Student: The target is a carboxypeptidase-like regulatory domain-containing protein from a Flavobacteriaceae bacterium, and the binder is a nanobody.

Target sequence: MKLFTSILMLLIVSFAGAQEKGAIQGTVLDVEANNEPLAFAKIYVKDSKANSSTDLYGTYYMNLEPGTYTLVFGFAGYQKVEVPNIIVKAGEVTTLENTILVALQIPTNLEVSKKSILKETTASLYNN

Starting nanobody: QVQLQESGGGLVQAGGSLRLSCAASGTDFSISDFGWYRQAPGKEREFVATITSDGSTDYADSVKGRFTISRDNAKNTVYLQMNSLKPEDTAVYYCAVLDLGSDRQGYWGQGTQVTVSS

Modelled complex:
Amino acid sequence: MKLFTSILMLLIVSFAGAQEKGAIQGTVLDVEANNEPLAFAKIYVKDSKANSSTDLYGTYYMNLEPGTYTLVFGFAGYQKVEVPNIIVKAGEVTTLENTILVALQIPTNLEVSKKSILKETTASLYNN
Amino acid sequence: QVQLQESGGGLVQAGGSLRLSCAASGTDFSISDFGWYRQAPGKEREFVATITSDGSTDYADSVKGRFTISRDNAKNTVYLQMNSLKPEDTAVYYCAVLDLGSDRQGYWGQGTQVTVSS
Repeated sequence: MKLFTSILMLLIVSFAGAQEKGAIQGTVLDVEANNEPLAFAKIYVKDSKANSSTDLYGTYYMNLEPGTYTLVFGFAGYQKVEVPNIIVKAGEVTTLENTILVALQIPTNLEVSKKSILKETTASLYNN
Repeated sequence: QVQLQESGGGLVQAGGSLRLSCAASGTDFSISDFGWYRQAPGKEREFVATITSDGSTDYADSVKGRFTISRDNAKNTVYLQMNSLKPEDTAVYYCAVLDLGSDRQGYWGQGTQVTVSS
């Protein structure tokens, strides 16, 4: 008795429950470099270890589960920027407006010293 | 609080070399990004180099091939090796950090003077 009809319960495995990821993308610009793209800027998801970095063109791309996020943008010596209320939807890419980073203020002791030298030199020339 | 201490600046003849050091404290060094900037008298601050926590580097075009940024996580120190120095490299050099621990904020050091004589 030869029955090859037991061929196959093809178990169609239902992909239960997993939502397709979404993404966030955008560009980071450097005010200090005339709004040129800023490479290697860091992007963190607030209250998470999830992060990304900009490439040599100042662009980033992050895959994330659907949800609402706050991104924190940073660069060494720059003021951080937080962007709240970013909605990520399954299978969609959310493109943010350009994020602009500004350098933190640094001491300008050399500028002060230069001005003092110029002032004293000028006073010397005009004092008769 | 984050503190950056630069050292290794000084006077050097054109064509010479210097190595700058930046000792960092008050930050999660191994996960933080670092950079070097410079400011010459009467000029705006200029980007020099950056190094990420995973060791990726980038350089300003004016220093590519002459300067090398590196980090030593065991010593919590960032270096800038400066070779083939030119008078145009004369500036105060600042270390900078992006503290990627709790506050995710940038900070600056106080700077070290580099003077290149012709």

How does it sit?

Tutor: The structures and the changes in binding are all predictions, with nothing measured. Numbering runs sequentially along each chain, not by an antibody scheme.

The binder's CDR3 lies along target residues Gly74 to Lys80, making several backbone hydrogen bonds, while its Leu98 and Leu100 reach target Lys42. CDR1's Asp33 forms a salt bridge with that lysine, and CDR2 rests on target Phe40. The framework's Tyr37, Arg45, Tyr94 and Trp108 cover the target around Ala76, Leu104 and Ile106.

Student: What does the binder mutant Asp58→Glu/Asp103→Arg/Gln105→Thr do?

Tutor: Predicted binding is reduced. Originally, Asp58 touches target Phe40, Asp103's backbone bonds to target Lys80, and Gln105 bonds to target Tyr78 and Gln79. Threonine may be too short to replace that glutamine, but the mutant has no reliable pose to check.

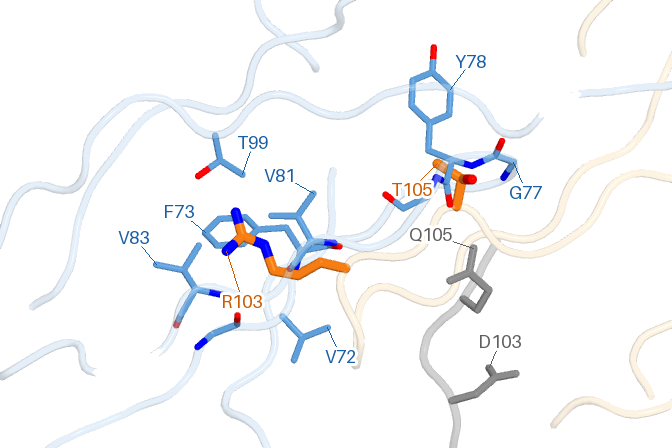
Gln105→Thr and Asp103→Arg near target Tyr78 and Gln79, with old side chains gray, new ones orange and target residues blue. Here and below, any dashes link polar atoms that lie close in one sampled model; the description keeps to bonds found in a majority of the models.

Student: And Ile31→Leu/Leu100→Trp/Asp103→Leu?

Tutor: It underperforms in silico. Ile31 has no steady contact to lose, whereas Leu100 lies against target Lys42 and Tyr44. A bulky indole might crowd them, though the mutant's placement is uncertain.

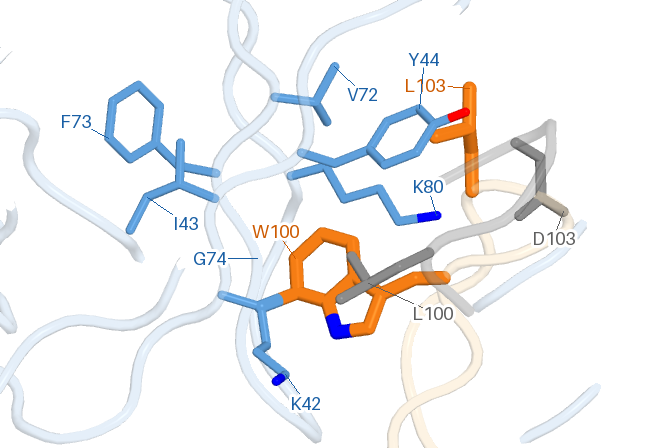
Leu100→Trp and Asp103→Leu with target Lys42, Tyr44 and Lys80.

Student: What about Val97→Leu/Arg104→Asp/Gln105→Tyr?

Tutor: The modelled interaction gets weaker, with no dependable pose. Val97 bonds to target Gly77 through its backbone, which leucine could also do. Aspartate, however, reverses the charge and shortens the reach of Arg104, which rests on target Tyr44 and Val72, and tyrosine removes Gln105's amide. Either might matter.

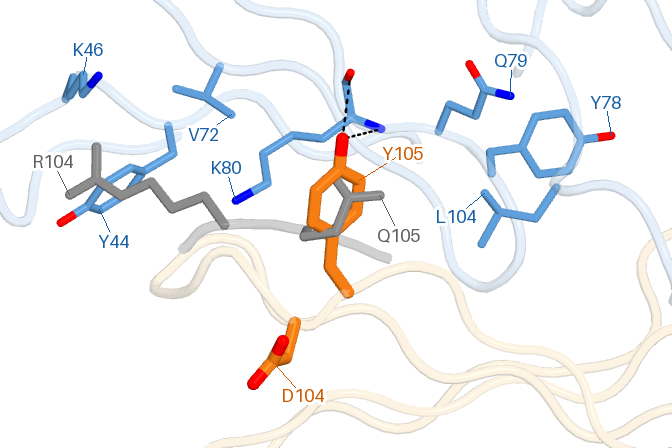
Gln105→Tyr and Arg104→Asp with target Tyr44, Val72 and Gln79.

Student: Suppose the side chains shrink, as in Leu100→Gly/Arg104→Ala?

Tutor: That comes out behind in the prediction. Both original residues cover target Tyr44, so trimming them plausibly leaves its ring exposed. The new contacts cannot be read reliably.

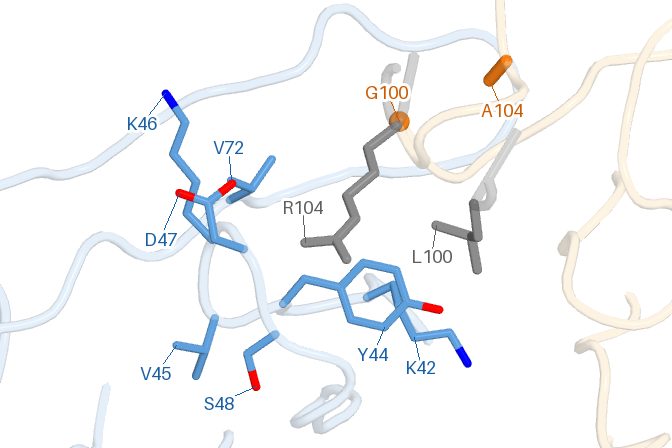
Arg104→Ala and Leu100→Gly with target Lys42, Tyr44 and Val72.

Student: How does Leu98→Tyr/Gly106→Val/Tyr107→Leu fare?

Tutor: It underperforms the running best in silico and finds no convincing position. Leu98 nestles among target Lys42, Gly74, Phe75 and Ala76, where a rigid ring may not fit. Gly106's backbone bond to target Tyr78 could also be affected, while Tyr107 hardly reaches the target.

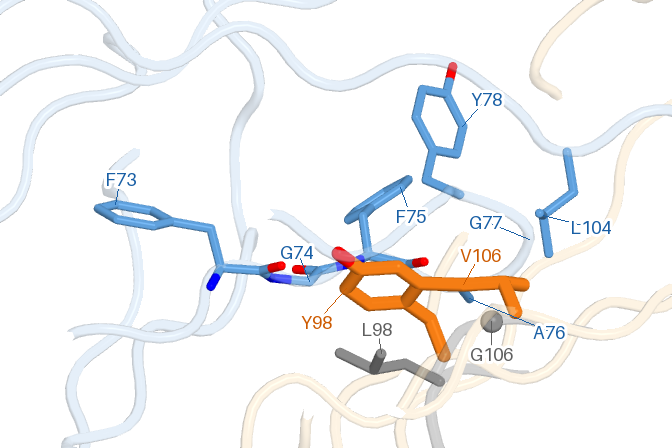
Leu98→Tyr and Gly106→Val beside target Gly74 through Tyr78.

Student: And Phe34→Tyr/Ser53→Ile/Tyr107→Trp?

Tutor: Predicted binding drops, and the pose is unresolved. The binder's Phe34 only grazes target Ala76, its Tyr107 brushes target Gly77 and Leu104, and its Ser53 has no steady partner. Such marginal contacts don't explain the loss.

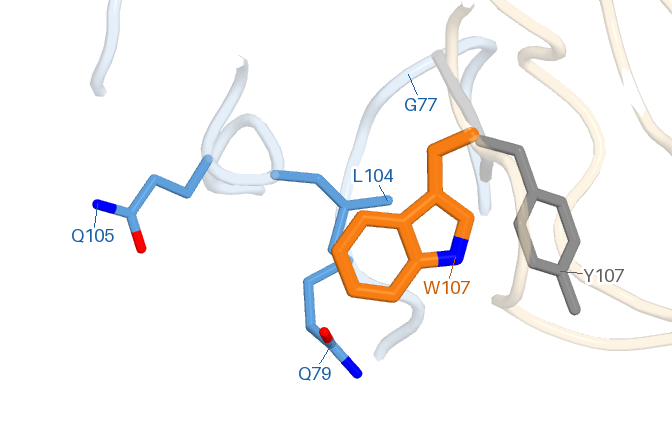
Tyr107→Trp near target Gly77 and Leu104.

Student: What happens with Thr50→Trp/Thr52→Asp/Leu98→Tyr?

Tutor: The modelled interaction weakens, leaving no trustworthy pose. Thr50 sits on target Phe40 and Thr52 skims it, so aspartate would bring charge near a hydrophobic ring. Leu98→Tyr also recurs, but again with other mutations, so it cannot be blamed alone.

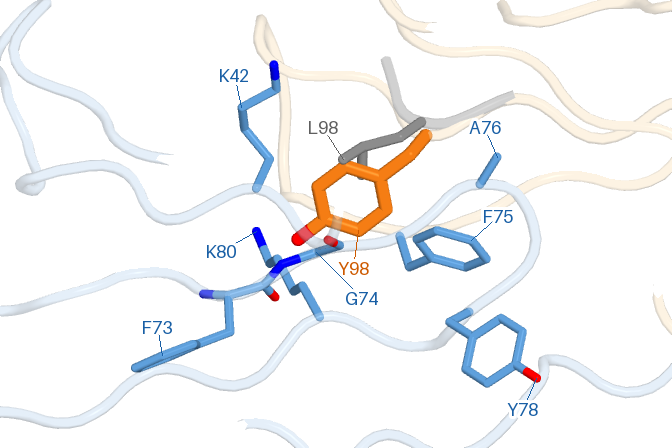
Leu98→Tyr with target Lys42, Gly74, Phe75 and Ala76.

Student: How about Asp58→Tyr/Leu98→Ala/Leu100→Thr?

Tutor: This mutant falls behind in the prediction. Shortening both leucines probably removes packing against the hydrocarbon stem of target Lys42 and its neighbors. Without a firm pose, it is unclear whether Tyr58 keeps the contact with target Phe40.

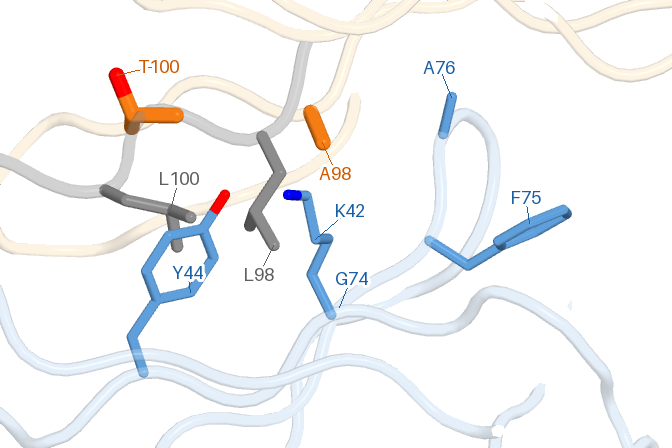
Leu98→Ala and Leu100→Thr with target Lys42, Tyr44 and Phe75.

Student: And Asp58→Glu/Gly106→Lys/Tyr107→His?

Tutor: Predicted binding is reduced, with the placement in doubt. Glutamate keeps a charge where Asp58 meets target Phe40, and lysine adds one where Gly106 meets the backbone of target Tyr78. Burying either could be costly.

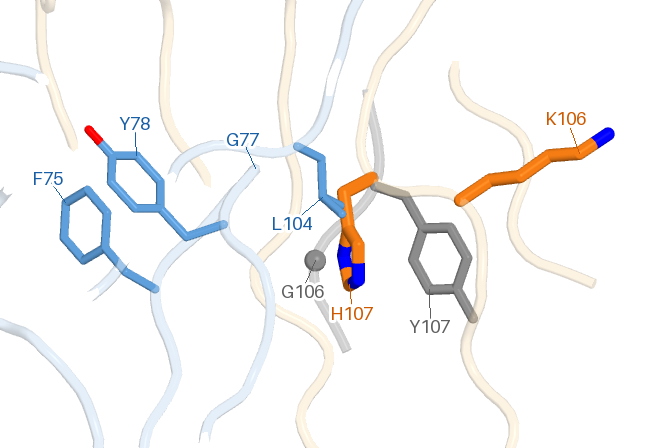
Gly106→Lys and Tyr107→His near target Gly77, Tyr78 and Leu104.

Student: What does Ser53→Thr/Gln105→Lys give?

Tutor: It underperforms in silico and has no settled pose. Since the binder's Ser53 makes no steady contact, suspicion falls on its Gln105. Lysine can donate hydrogen bonds but cannot accept them as an amide does, which may matter beside target Tyr78 and Gln79.

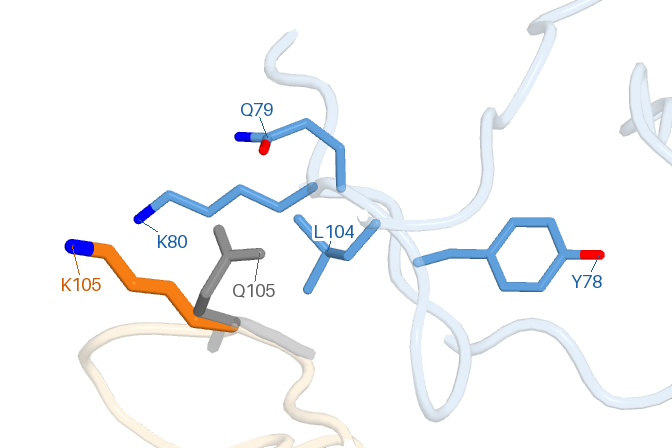
Gln105→Lys with target Tyr78, Gln79 and Lys80.

Student: And Leu100→Met/Ser102→Asp/Gly106→Ser?

Tutor: The modelled interaction gets stronger, and this becomes the running best. Flexible, hydrophobic Met100 keeps leucine's packing on target Lys42 and Tyr44. Position 102 has no steady contact before or after. Ser106 bonds to the backbone of target Gly77, replacing glycine's bond to target Tyr78.

The pose shifts, and the binder's Val97, Gln105 and Trp108 each lose a hydrogen bond to the target's backbone. Those bonds are evidently dispensable here, but the contacts don't clearly explain the gain.

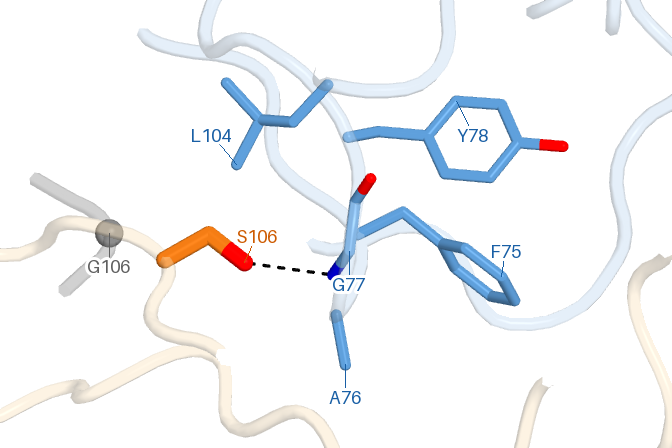
Gly106→Ser beside target Gly77 and Tyr78.

Student: Building on that, what does Ala96→Asn/Leu98→Val do?

Tutor: Predicted binding is greatly reduced, and no credible pose emerges. Ala96 lies against target Ala76, where a larger, polar amide may be unwelcome. Valine shortens Leu98's reach toward target Lys42 and Gly74. Both changes plausibly spoil the same snug patch.

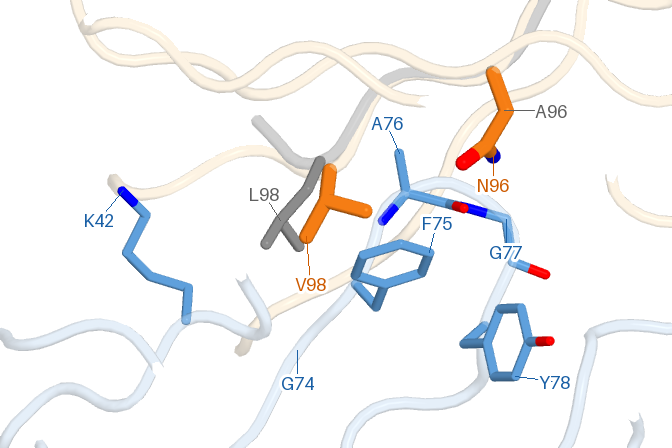
Leu98→Val and Ala96→Asn with target Lys42, Gly74 and Ala76.

Student: How does Thr50→Asn/Thr52→Ile compare with the running best?

Tutor: It outperforms it in silico, and both mutations are carried forward. In the shifted pose, Thr50 touches target Phe75 and Thr52 touches target Phe40, and their replacements keep those partners. Isoleucine offers the ring more hydrophobic surface, a possible reason, though its effect is not separated from asparagine's.

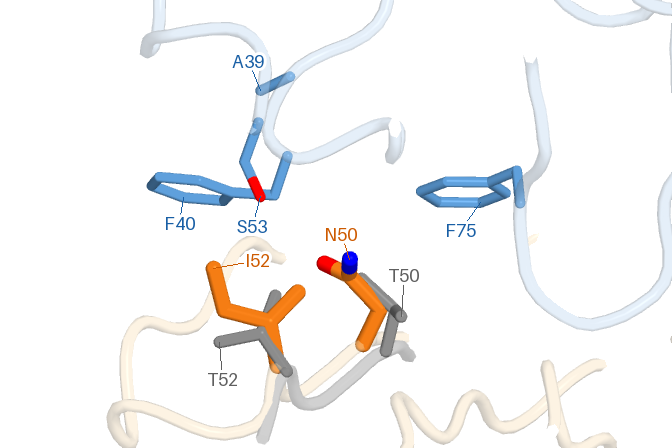
Thr50→Asn and Thr52→Ile with target Phe40 and Phe75.

Student: And Asn50→Tyr/Asp58→Ala/Ser106→Phe?

Tutor: It comes out ahead in the prediction and becomes the running best. Tyr50 keeps the contact with target Phe75, extends onto target Ala76 and bonds to its backbone. Ala58 still touches target Phe40, now without a charge. Phe106 trades serine's hydrogen bond for packing on target Gly77 and Leu104.

Nearby, the binder's Trp108 leaves target Leu104 and gains target Pro107, while its Tyr37 and Leu98 lose target Tyr78 and Phe75 respectively. Better hydrophobic coverage may explain the gain, but no single mutation can be credited.

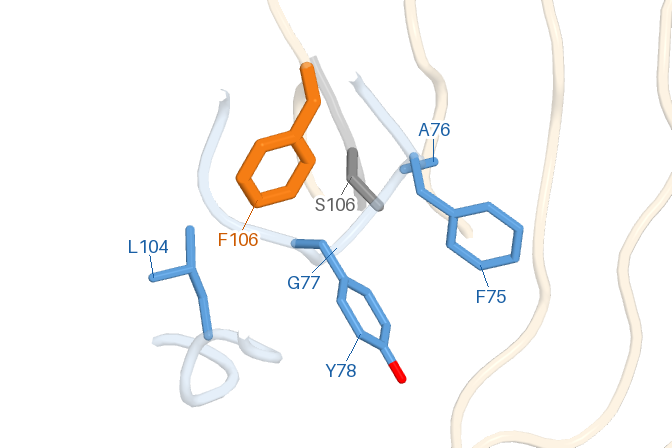
Ser106→Phe with target Gly77 and Leu104.

Student: What about Ile52→Gln/Ser56→Phe/Phe106→Asn?

Tutor: The modelled interaction gets much weaker, despite new hydrogen bonds. Gln52 still touches target Phe40 and bonds to its backbone and to target Ser53. Phe56 touches that ring, as serine did. Asn106 still meets target Leu104 and bonds to the backbone of target Gly77 and Tyr78.

The pose shifts, restoring those Tyr37 and Leu98 contacts but pulling the binder's Phe47 off target Phe75. Polar groups must shed water to bond, so the new bonds may not repay the loss of hydrophobic side chains.

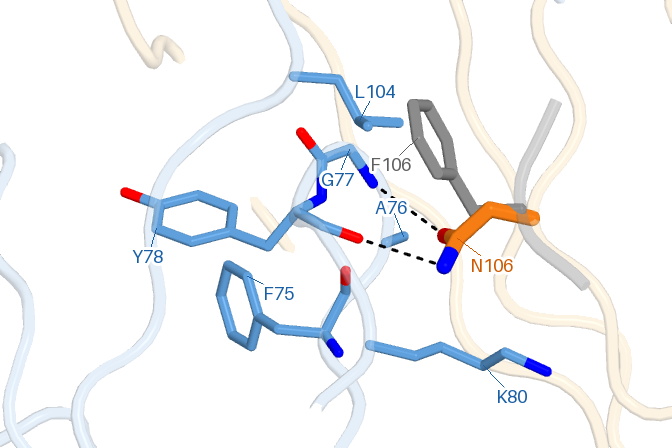
Phe106→Asn with target Gly77, Tyr78 and Leu104.

Student: Which design is best overall?

Tutor: The one carrying Thr50→Tyr/Thr52→Ile/Asp58→Ala/Leu100→Met/Ser102→Asp/Gly106→Phe. Its predicted binding is far better than the starting design's, and its interface is modelled with confidence.

Final nanobody: QVQLQESGGGLVQAGGSLRLSCAASGTDFSISDFGWYRQAPGKEREFVAYIISDGSTAYADSVKGRFTISRDNAKNTVYLQMNSLKPEDTAVYYCAVLDMGDDRQFYWGQGTQVTVSS

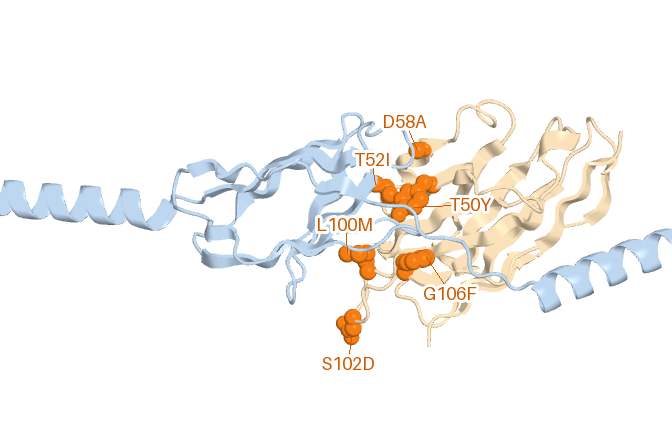
The final complex, with the target pale blue, the binder pale orange and side chains differing from the start as orange spheres.

Student: So what does this target want from a binder?

Tutor: The predictions favor mostly hydrophobic coverage, though every mutant combines changes, so individual preferences are inferred. In CDR2, Ile52, Ser56 and Ala58 put uncharged side chains around target Phe40, while aromatic Tyr50 joins framework Phe47 on target Phe75.

In CDR3, they favor a small Ala96, Leu98 against target Lys42, Gly74 and Ala76, and flexible Met100 beside long Arg104 on target Tyr44. Aromatic Phe106 covers target Gly77 and Leu104, with the framework's Tyr37, Tyr94 and Trp108 packing nearby. Salt bridges join binder Asp33 to target Lys42 and binder Arg45 to target Glu32, although neither binder residue is varied.

The predictions argue against replacing Leu98, stripping the side chains off target Tyr44, or trading hydrophobic packing at binder positions 52 and 106 for extra hydrogen bonds.